The target is lactoylglutathione lyase.

Target sequence: MRYLHTMIRVVDLDASIKFYTQGLGFKLVKKNDYEADRFSLAFLEADQDEGRSTQIELTHNWDTKSYERGNAYGHVAYAVDSIDELQAKLKQAGYDLSWGPGKTPDGKTKMAFVDDPDGYEIELLEYR

Starting minibinder sequence: MTLLEEAEEFIRVLREAAAQGRHMETLPAQRKFYKRLLRARKNGTPGEQAFAEEMLAHFSKFLNKGLLPENMDEFIVDVARAAAAYRRSQ

Predicted starting complex, target first:
């Protein structure tokens, strides 16, 4: 068994692609429009996941303007080399962290959170 | 809710968790209030902006030390003092 992707529904596909590519440095792997069924899919991968096919799937239903995210789903997490460098990149692209930078309880691991355009929370950890 | 009321609710949540030894369970509340402070710094009145900047400075000090009980206890004292001063200025 191998992990492939997490799917999230987004209200503005172009805004989400921009956030993940320009904000987080992800690559857009493919984007397909399904005109008859009126939806689009975009698949993106984190820079260090290249060749592993571990991706995020953005689903845009053309006629849907809002979603109920609920309060049960938490977040996904990514290992990053430097939260400070990522924060600078986020700010240059017009975004910022939603919490942090901070450290884990042992004081050894820097951590932060960022929200995507739909409010999906993303945990960032300086794992080595 | 006003920014002050949200700050007071946040402090109450932290104090309750600390009294129960559940310091590490406060991350969701921290994220929620942190985002509220970012909004107030961007879009608040001058008084709200100044209060949000002070609270974010206390957050930064706390987060840089790490999420240990003693660091959170110190953070609770700092933010409670700031909220009380802000209440008196209203």
């Amino acid at each position: 068994m191998r992990y492939l992707h997490t799917m999230i529904r987004v209200v503005d596909l172009d805004a989400s692609i921009k956030f993940y590519t320009q904000g987080l440095g992800f690559k857009l792997v493919k984007k397909n429009d399904y005109e008859a069924d009126r939806f689009s899919l975009a698949f993106l991968e984190a820079d260090q996941d290249e060749g592993r096919s571990t991706q995020i799937e953005l689903t845009h239903n053309w006629d849907t303007k809002s979603y109920e995210r609920g309060n049960a789903y938490g977040h996904v997490a990514y290992a990053v080399d430097s939260i400070d460098e990522l924060q600078a990149k986020l700010k240059q692209a017009g975004y910022d962290l939603s919490w942090g930078p901070g450290k884990t309880p042992d004081g050894k691991t820097k951590m932060a959170f960022v929200d995507d355009p739909d409010g999906y929370e993303i945990e960032l950890l300086e794992y080595r | 809710m006003t920014l002050l009321e949200e700050a007071e609710e946040f402090i109450r949540v932290l104090r309750e968790a600390a009294a129960q030894g559940r310091h590490m369970e406060t991350l969701p509340a921290q994220r929620k209030f942190y985002k509220r402070l970012l909004r107030a710094r961007k879009n608040g009145t001058p008084g709200e902006q100044a209060f949000a900047e002070e609270m974010l400075a206390h957050f930064s000090k706390f987060l840089n030390k790490g999420l240990l009980p003693e660091n959170m206890d110190e953070f609770i004292v700092d933010v409670a003092r700031a909220a009380a001063a802000y209440r008196r200025s209203q």

Every structure described here is a prediction, and every statement about binding is inferred from those predictions rather than measured.

Binder mutant Arg31→Gln/Asn64→His vs. the starting design, which is the first baseline: a large predicted advantage to the baseline. Arg31, in the binder's second helix, lies against the target's Trp99 and Phe113 and forms a salt bridge with its Glu121. Asn64, in the third helix, only grazes target Pro101 and Lys103. The mutant cannot be placed reliably on the target. Glutamine is shorter than arginine and uncharged, making it the likelier cause, though the two substitutions are not separated.

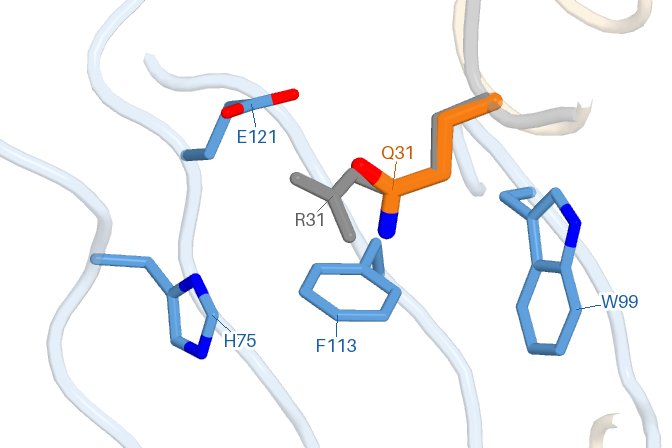
Arg31→Gln laid onto the baseline pose near His75, Trp99, Phe113 and Glu121, with the old side chain gray, the new one orange and target residues blue. Here and below, any dashes link polar atoms that lie close in one sampled model; some don't hold up in repeat predictions, and the text doesn't count them.

The Arg31→Asp/Lys35→His mutant is predicted to leave the binder far less able to bind the target. Binder Lys35, one helical turn from Arg31, touches target Ser98 and forms salt bridges with Asp115 and Glu121. Aspartate brings a negative charge toward these acidic residues, and histidine is mostly neutral. Losing both positive charges plausibly explains why no dependable complex emerges.

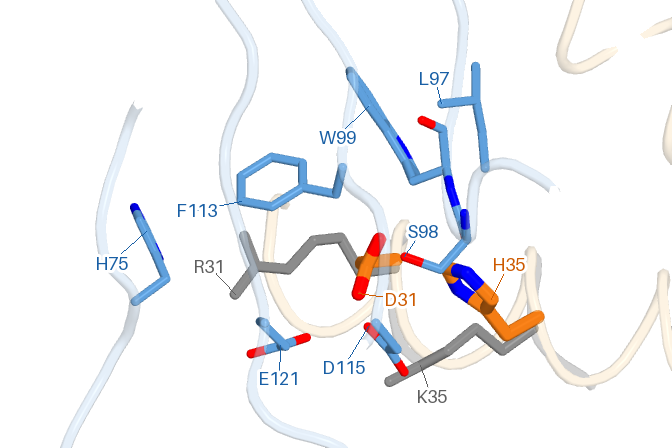
Arg31→Asp/Lys35→His laid onto the baseline pose, with target Ser98, Trp99, Phe113, Asp115 and Glu121.

The Arg31→Tyr mutant is predicted to be a much weaker binder than the baseline. Its position on the target is uncertain, and here a single substitution is responsible. An aromatic ring might seem a good neighbor for target Trp99 and Phe113, but it cannot form a salt bridge with Glu121. The site appears to need arginine's combination of a long, flexible chain and a charged tip.

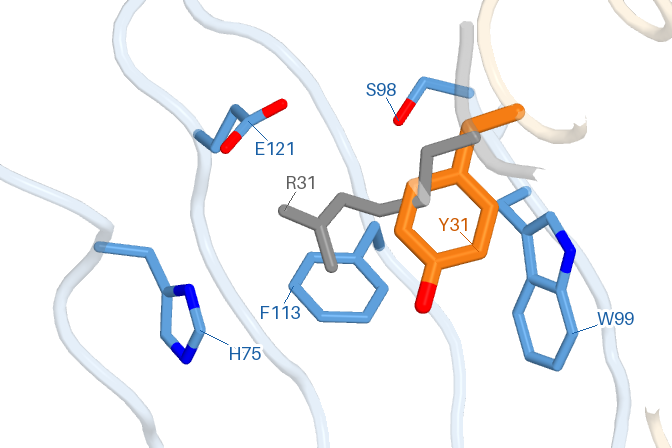
Arg31→Tyr with target His75, Ser98, Trp99, Phe113 and Glu121.

If the binder undergoes Arg31→Gln/Leu63→Tyr, its complex with the target is expected to form far less readily. Leu63, in the third helix, rests against target Trp99, and its backbone hydrogen-bonds to that of Lys103. No reliable binding arrangement is found for the mutant. Tyrosine may crowd the target's loop, but the loss of Arg31 could be enough to explain the result.

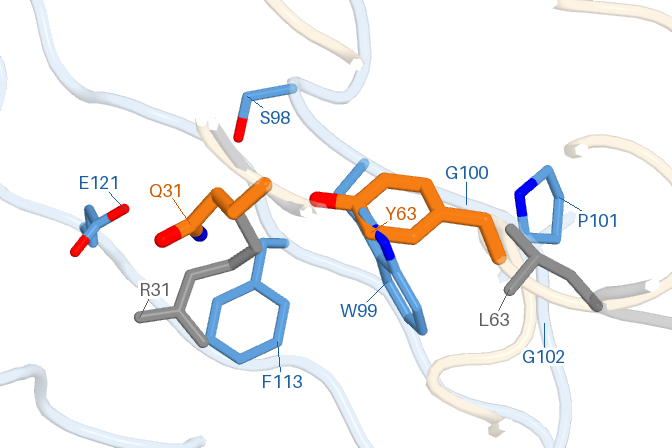
Arg31→Gln/Leu63→Tyr laid onto the baseline pose, with target Ser98 through Gly102, Phe113 and Glu121.

The Arg31→Tyr/Lys35→Asn mutant, set against the baseline, is a much weaker binder in the prediction. Neither new side chain can form salt bridges with target Asp115 or Glu121, and the binder has no convincing placement. Since Arg31→Tyr does this alone, the effect of Asn35 remains unknown.

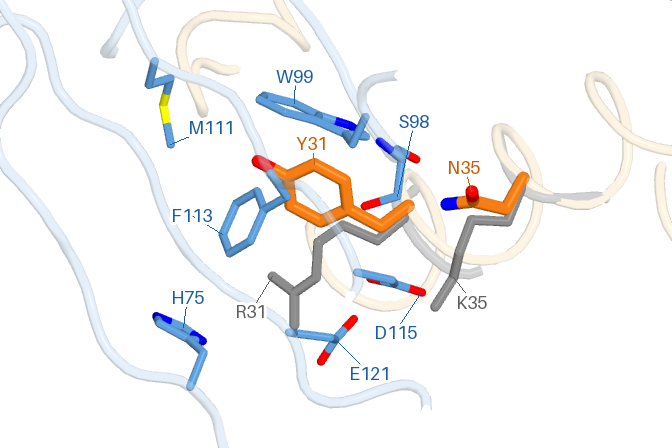
Arg31→Tyr/Lys35→Asn laid onto the baseline pose, with target Ser98, Trp99, Phe113, Asp115 and Glu121.

Leu27→Met vs. the baseline: the predicted advantage goes to the mutant. This residue, in the binder's second helix, contacts target Trp99 both before and after, so no new partner explains the gain. Methionine is longer and unbranched, and its sulfur interacts well with aromatic rings, so it may fit the tryptophan more closely. This mutant becomes the baseline.

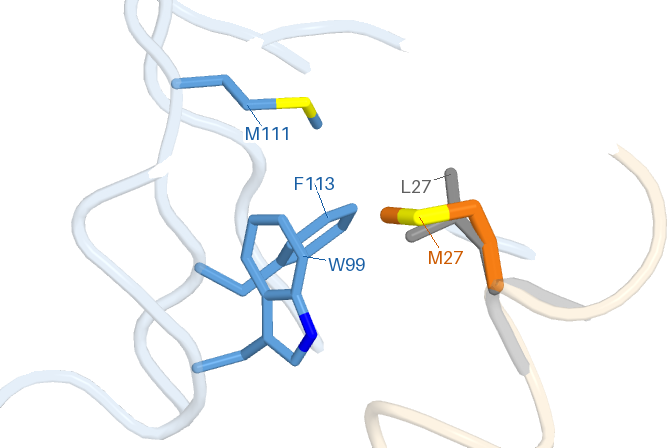
Leu27→Met with target Trp99, Met111 and Phe113.

The Lys35→Arg mutant is predicted to leave the binder less able to bind the target. Arginine keeps the salt bridges to target Asp115 and Glu121 but loses lysine's contact with Ser98. Charge alone is apparently not enough, and the slimmer lysine may sit better beside the serine while reaching the acidic pair. Lys35 stays.

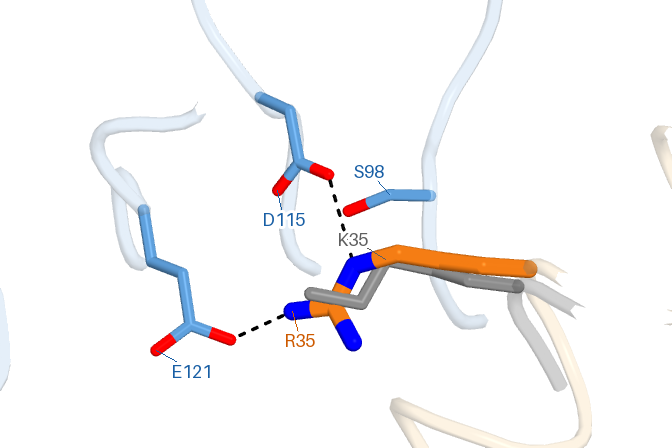
Lys35→Arg with target Ser98, Asp115 and Glu121.

The Met27→Asp mutant is modelled as a weaker binder than the baseline. Methionine lies against target Trp99, whereas aspartate makes no lasting contact with the target. A short, charged side chain prefers water and probably leaves this part of the ring poorly covered. Met27 is retained.

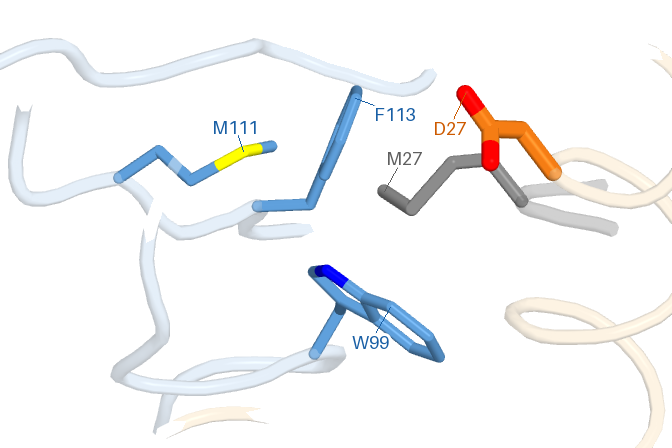
Met27→Asp with target Trp99, Met111 and Phe113.

If the binder undergoes Asn64→Glu/Met72→Phe, its complex with the target is expected to form more readily. Asn64 brushes target Pro101 and Lys103, while Glu64 brushes only Lys103. Position 72, in the binder's fourth helix, has no persistent target contact with either side chain. These contacts do not explain the gain. Glutamate may be attracted to the lysine, or phenylalanine may steady the binder's fold, but neither can be credited separately. Both enter the baseline.

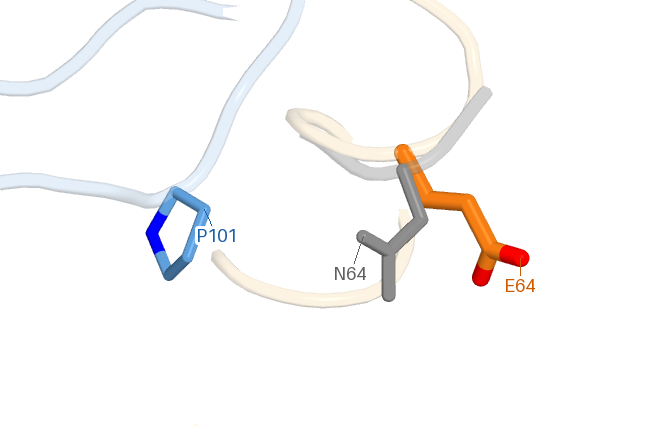
The Asn64→Glu substitution beside target Pro101.

The Met27→Tyr mutant, set against the baseline, is predicted to be a roughly equivalent binder. Tyrosine keeps the contact with target Trp99 and also reaches Pro105, and binder Leu67 gains a backbone hydrogen bond with that proline. In exchange, Trp99 loses its hydrogen bond with binder Gln30 and its contact with Leu67. The gains and losses seem to cancel, and the baseline keeps Met27.

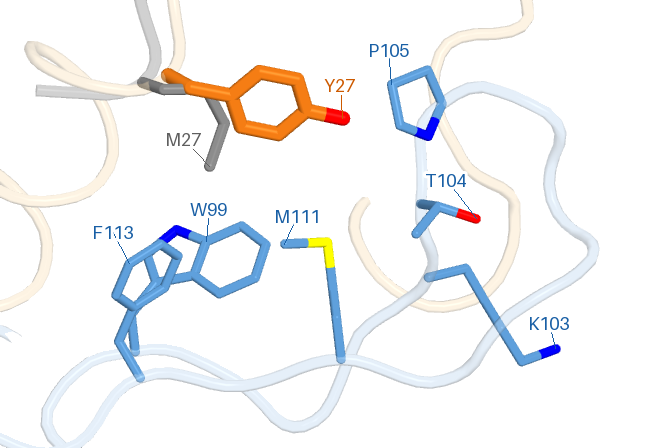
Met27→Tyr with target Trp99, Lys103, Thr104, Pro105, Met111 and Phe113.

Arg31→Val vs. the baseline: a large predicted advantage to the baseline. Arginine here lies against target Trp99, Phe113 and Glu121 and pairs with the glutamate's charge. Valine is short, neutral and poorly suited to a helix, and the mutant has no trustworthy docked structure. As with tyrosine, a hydrophobic side chain seems unable to stand in for arginine.

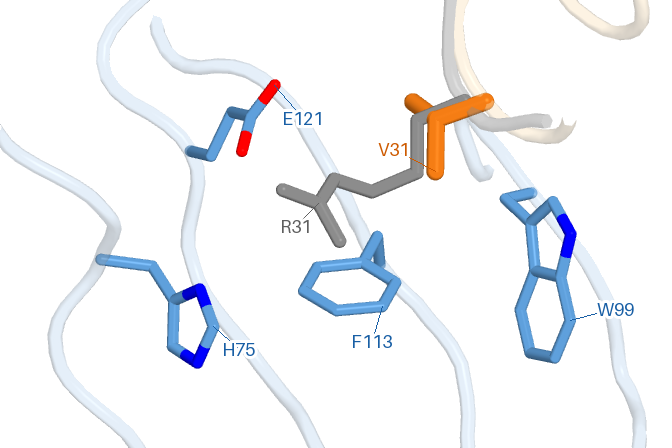
Arg31→Val with target His75, Trp99, Phe113 and Glu121.

The Gln30→Glu/Tyr34→Arg mutant is predicted to leave the binder far less able to bind the target. Both positions are in the binder's second helix. Gln30 hydrogen-bonds to target Trp99, while Tyr34 lies against Ser98 and Trp99 and hydrogen-bonds to the backbone of Gly100. The mutant cannot be positioned with confidence. Two new charges may suit this uncharged stretch poorly, especially with the tyrosine ring gone, but their effects cannot be told apart.

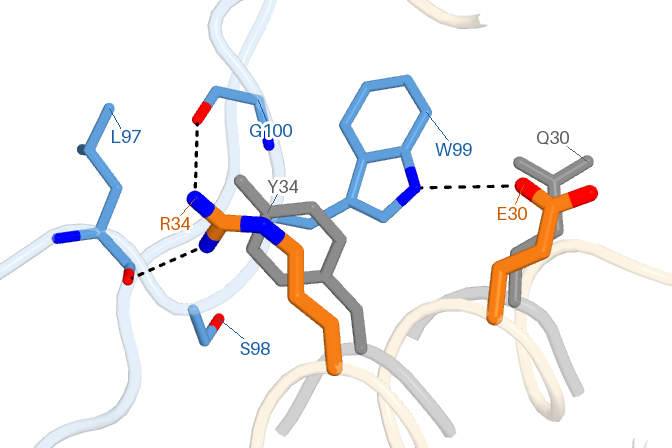
Gln30→Glu/Tyr34→Arg with target Leu97, Ser98, Trp99 and Gly100.

The Arg31→Ile/Leu63→Val mutant is predicted to be a much weaker binder than the baseline. Isoleucine cannot form the salt bridge to target Glu121, and valine offers Trp99 less surface than leucine does. No dependable complex emerges. This matches the other mutants lacking Arg31, so it says little about Val63.

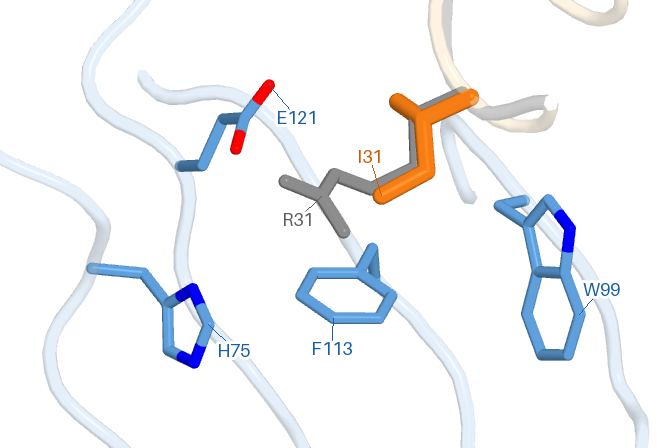
The Arg31→Ile substitution with target His75, Trp99, Phe113 and Glu121.

If the binder undergoes Leu68→Ala, its complex with the target is expected to form far more readily. Leu68, in the loop after the binder's third helix, presses against target Pro105, which alanine only skims. Binder Glu64 gains a backbone hydrogen bond to target Lys103, while binder Leu38 loses its contact with Ser98. One reading is that the bulky leucine holds the two loops slightly out of position, and trimming it lets them settle together. Ala68 joins the baseline.

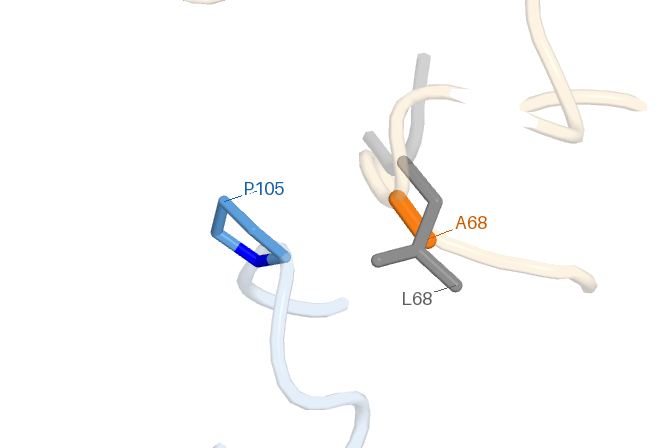
Leu68→Ala beside target Pro105.

The Leu67→Phe mutant, set against the baseline, is a much weaker binder in the prediction. In the binder's loop, Leu67 touches target Trp99 and Pro105 and shares a backbone hydrogen bond with Lys103. Phenylalanine keeps only the Pro105 contact. The bond from binder Glu64 to Lys103 also disappears, while Leu38 returns to target Ser98. The larger, rigid ring probably pushes the loops out of register, and Leu67 stays.

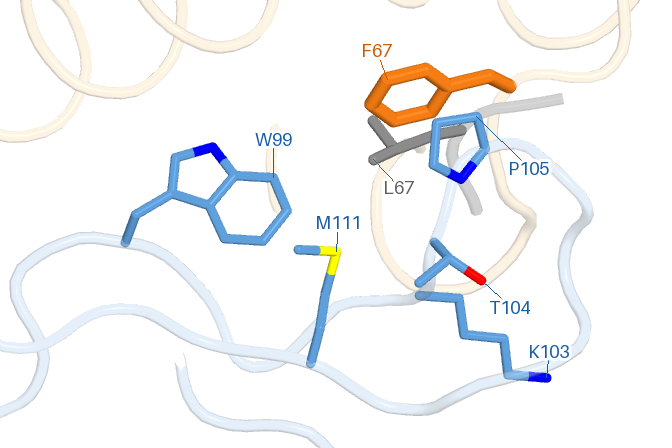
Leu67→Phe with target Trp99, Lys103, Thr104, Pro105 and Met111.

Leu63→Gln vs. the baseline: the predicted advantage goes to the baseline. Glutamine keeps the contact with target Trp99 and the backbone bond to Lys103, and adds contacts with Gly100 and Gly102. Binder Leu67 also reaches target Met111. The extra contacts do not account for the decline, which may reflect the cost of burying a polar amide without a new hydrogen-bond partner. Leu63 is retained.

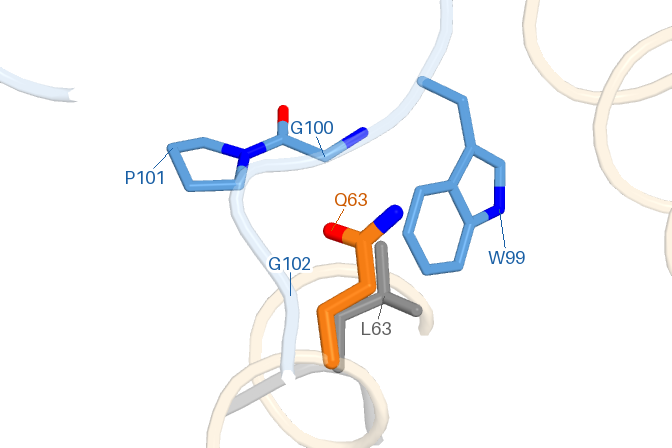
Leu63→Gln with target Trp99, Gly100, Pro101 and Gly102.

The Leu63→Ile mutant is predicted to leave the binder far less able to bind the target. Isoleucine keeps the Trp99 contact and the backbone bond to Lys103, and also touches target Gly102. Around it, however, binder Gln30 and Leu67 lose their hold on Trp99, and Glu64 loses its bond to Lys103. Binder Leu38 regains target Ser98 and Leu67 forms a backbone bond with Pro105, evidently without compensating. Isoleucine branches closer to the backbone than leucine does, which may shift the binder against the target's loop. Together with the glutamine result, this suggests that both shape and nonpolar character matter, and Leu63 stays.

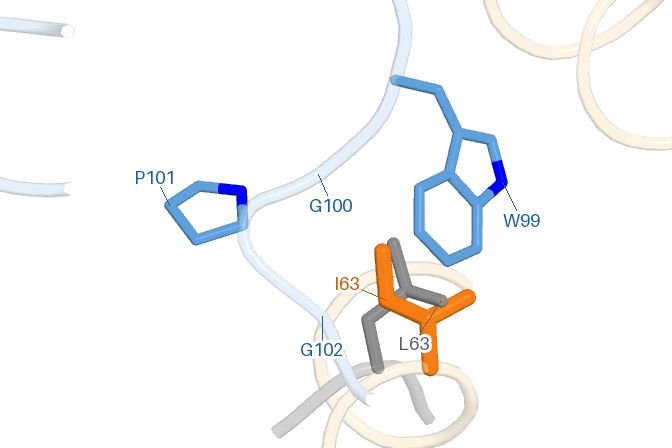
Leu63→Ile with target Trp99, Gly100, Pro101 and Gly102.

The best design overall carries Leu27→Met/Asn64→Glu/Leu68→Ala/Met72→Phe. It is predicted to bind far better than the starting design, and its interface is modelled with confidence.

Final sequence: MTLLEEAEEFIRVLREAAAQGRHMETMPAQRKFYKRLLRARKNGTPGEQAFAEEMLAHFSKFLEKGLAPENFDEFIVDVARAAAAYRRSQ

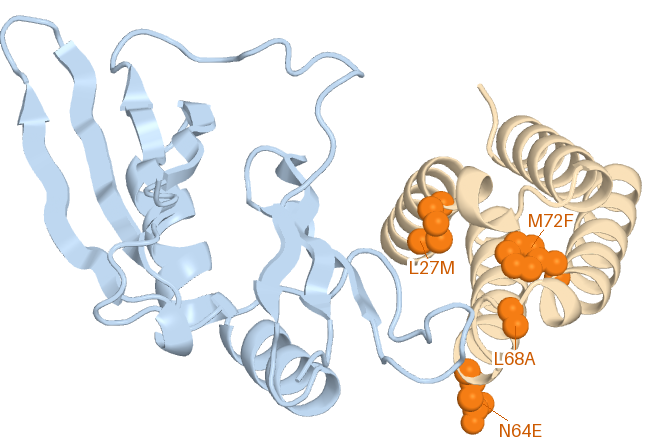
The final complex, with the target pale blue, the binder pale orange and side chains that differ from the start as orange spheres.

The predictions favor a binder that surrounds target Trp99 and pairs positive charges with the nearby acidic strand residues. Binder Arg31 does both, lying against Trp99 and Phe113 while forming a salt bridge with Glu121, and every mutant lacking it loses a reliable placement. At binder position 35, lysine is preferred to arginine for meeting target Ser98, Asp115 and Glu121. Around the tryptophan, position 27 favors a long, largely nonpolar side chain such as methionine or tyrosine, and positions 63 and 67 favor leucine. Gln30 and Tyr34 add hydrogen bonds to target Trp99 and Gly100, though they were only ever changed together.

Along the target's loop, the favored arrangement has backbone hydrogen bonds linking binder Leu63, Glu64 and Leu67 to Lys103, with binder Met24 and Leu67 against Pro105 and a small residue at 68. The predictions argue against replacing Arg31, and against aspartate at 27, glutamine or isoleucine at 63, phenylalanine at 67 and leucine's bulk at 68. Added contacts alone are a poor guide, since a close fit to Trp99 and the Lys103 loop appears to count for more.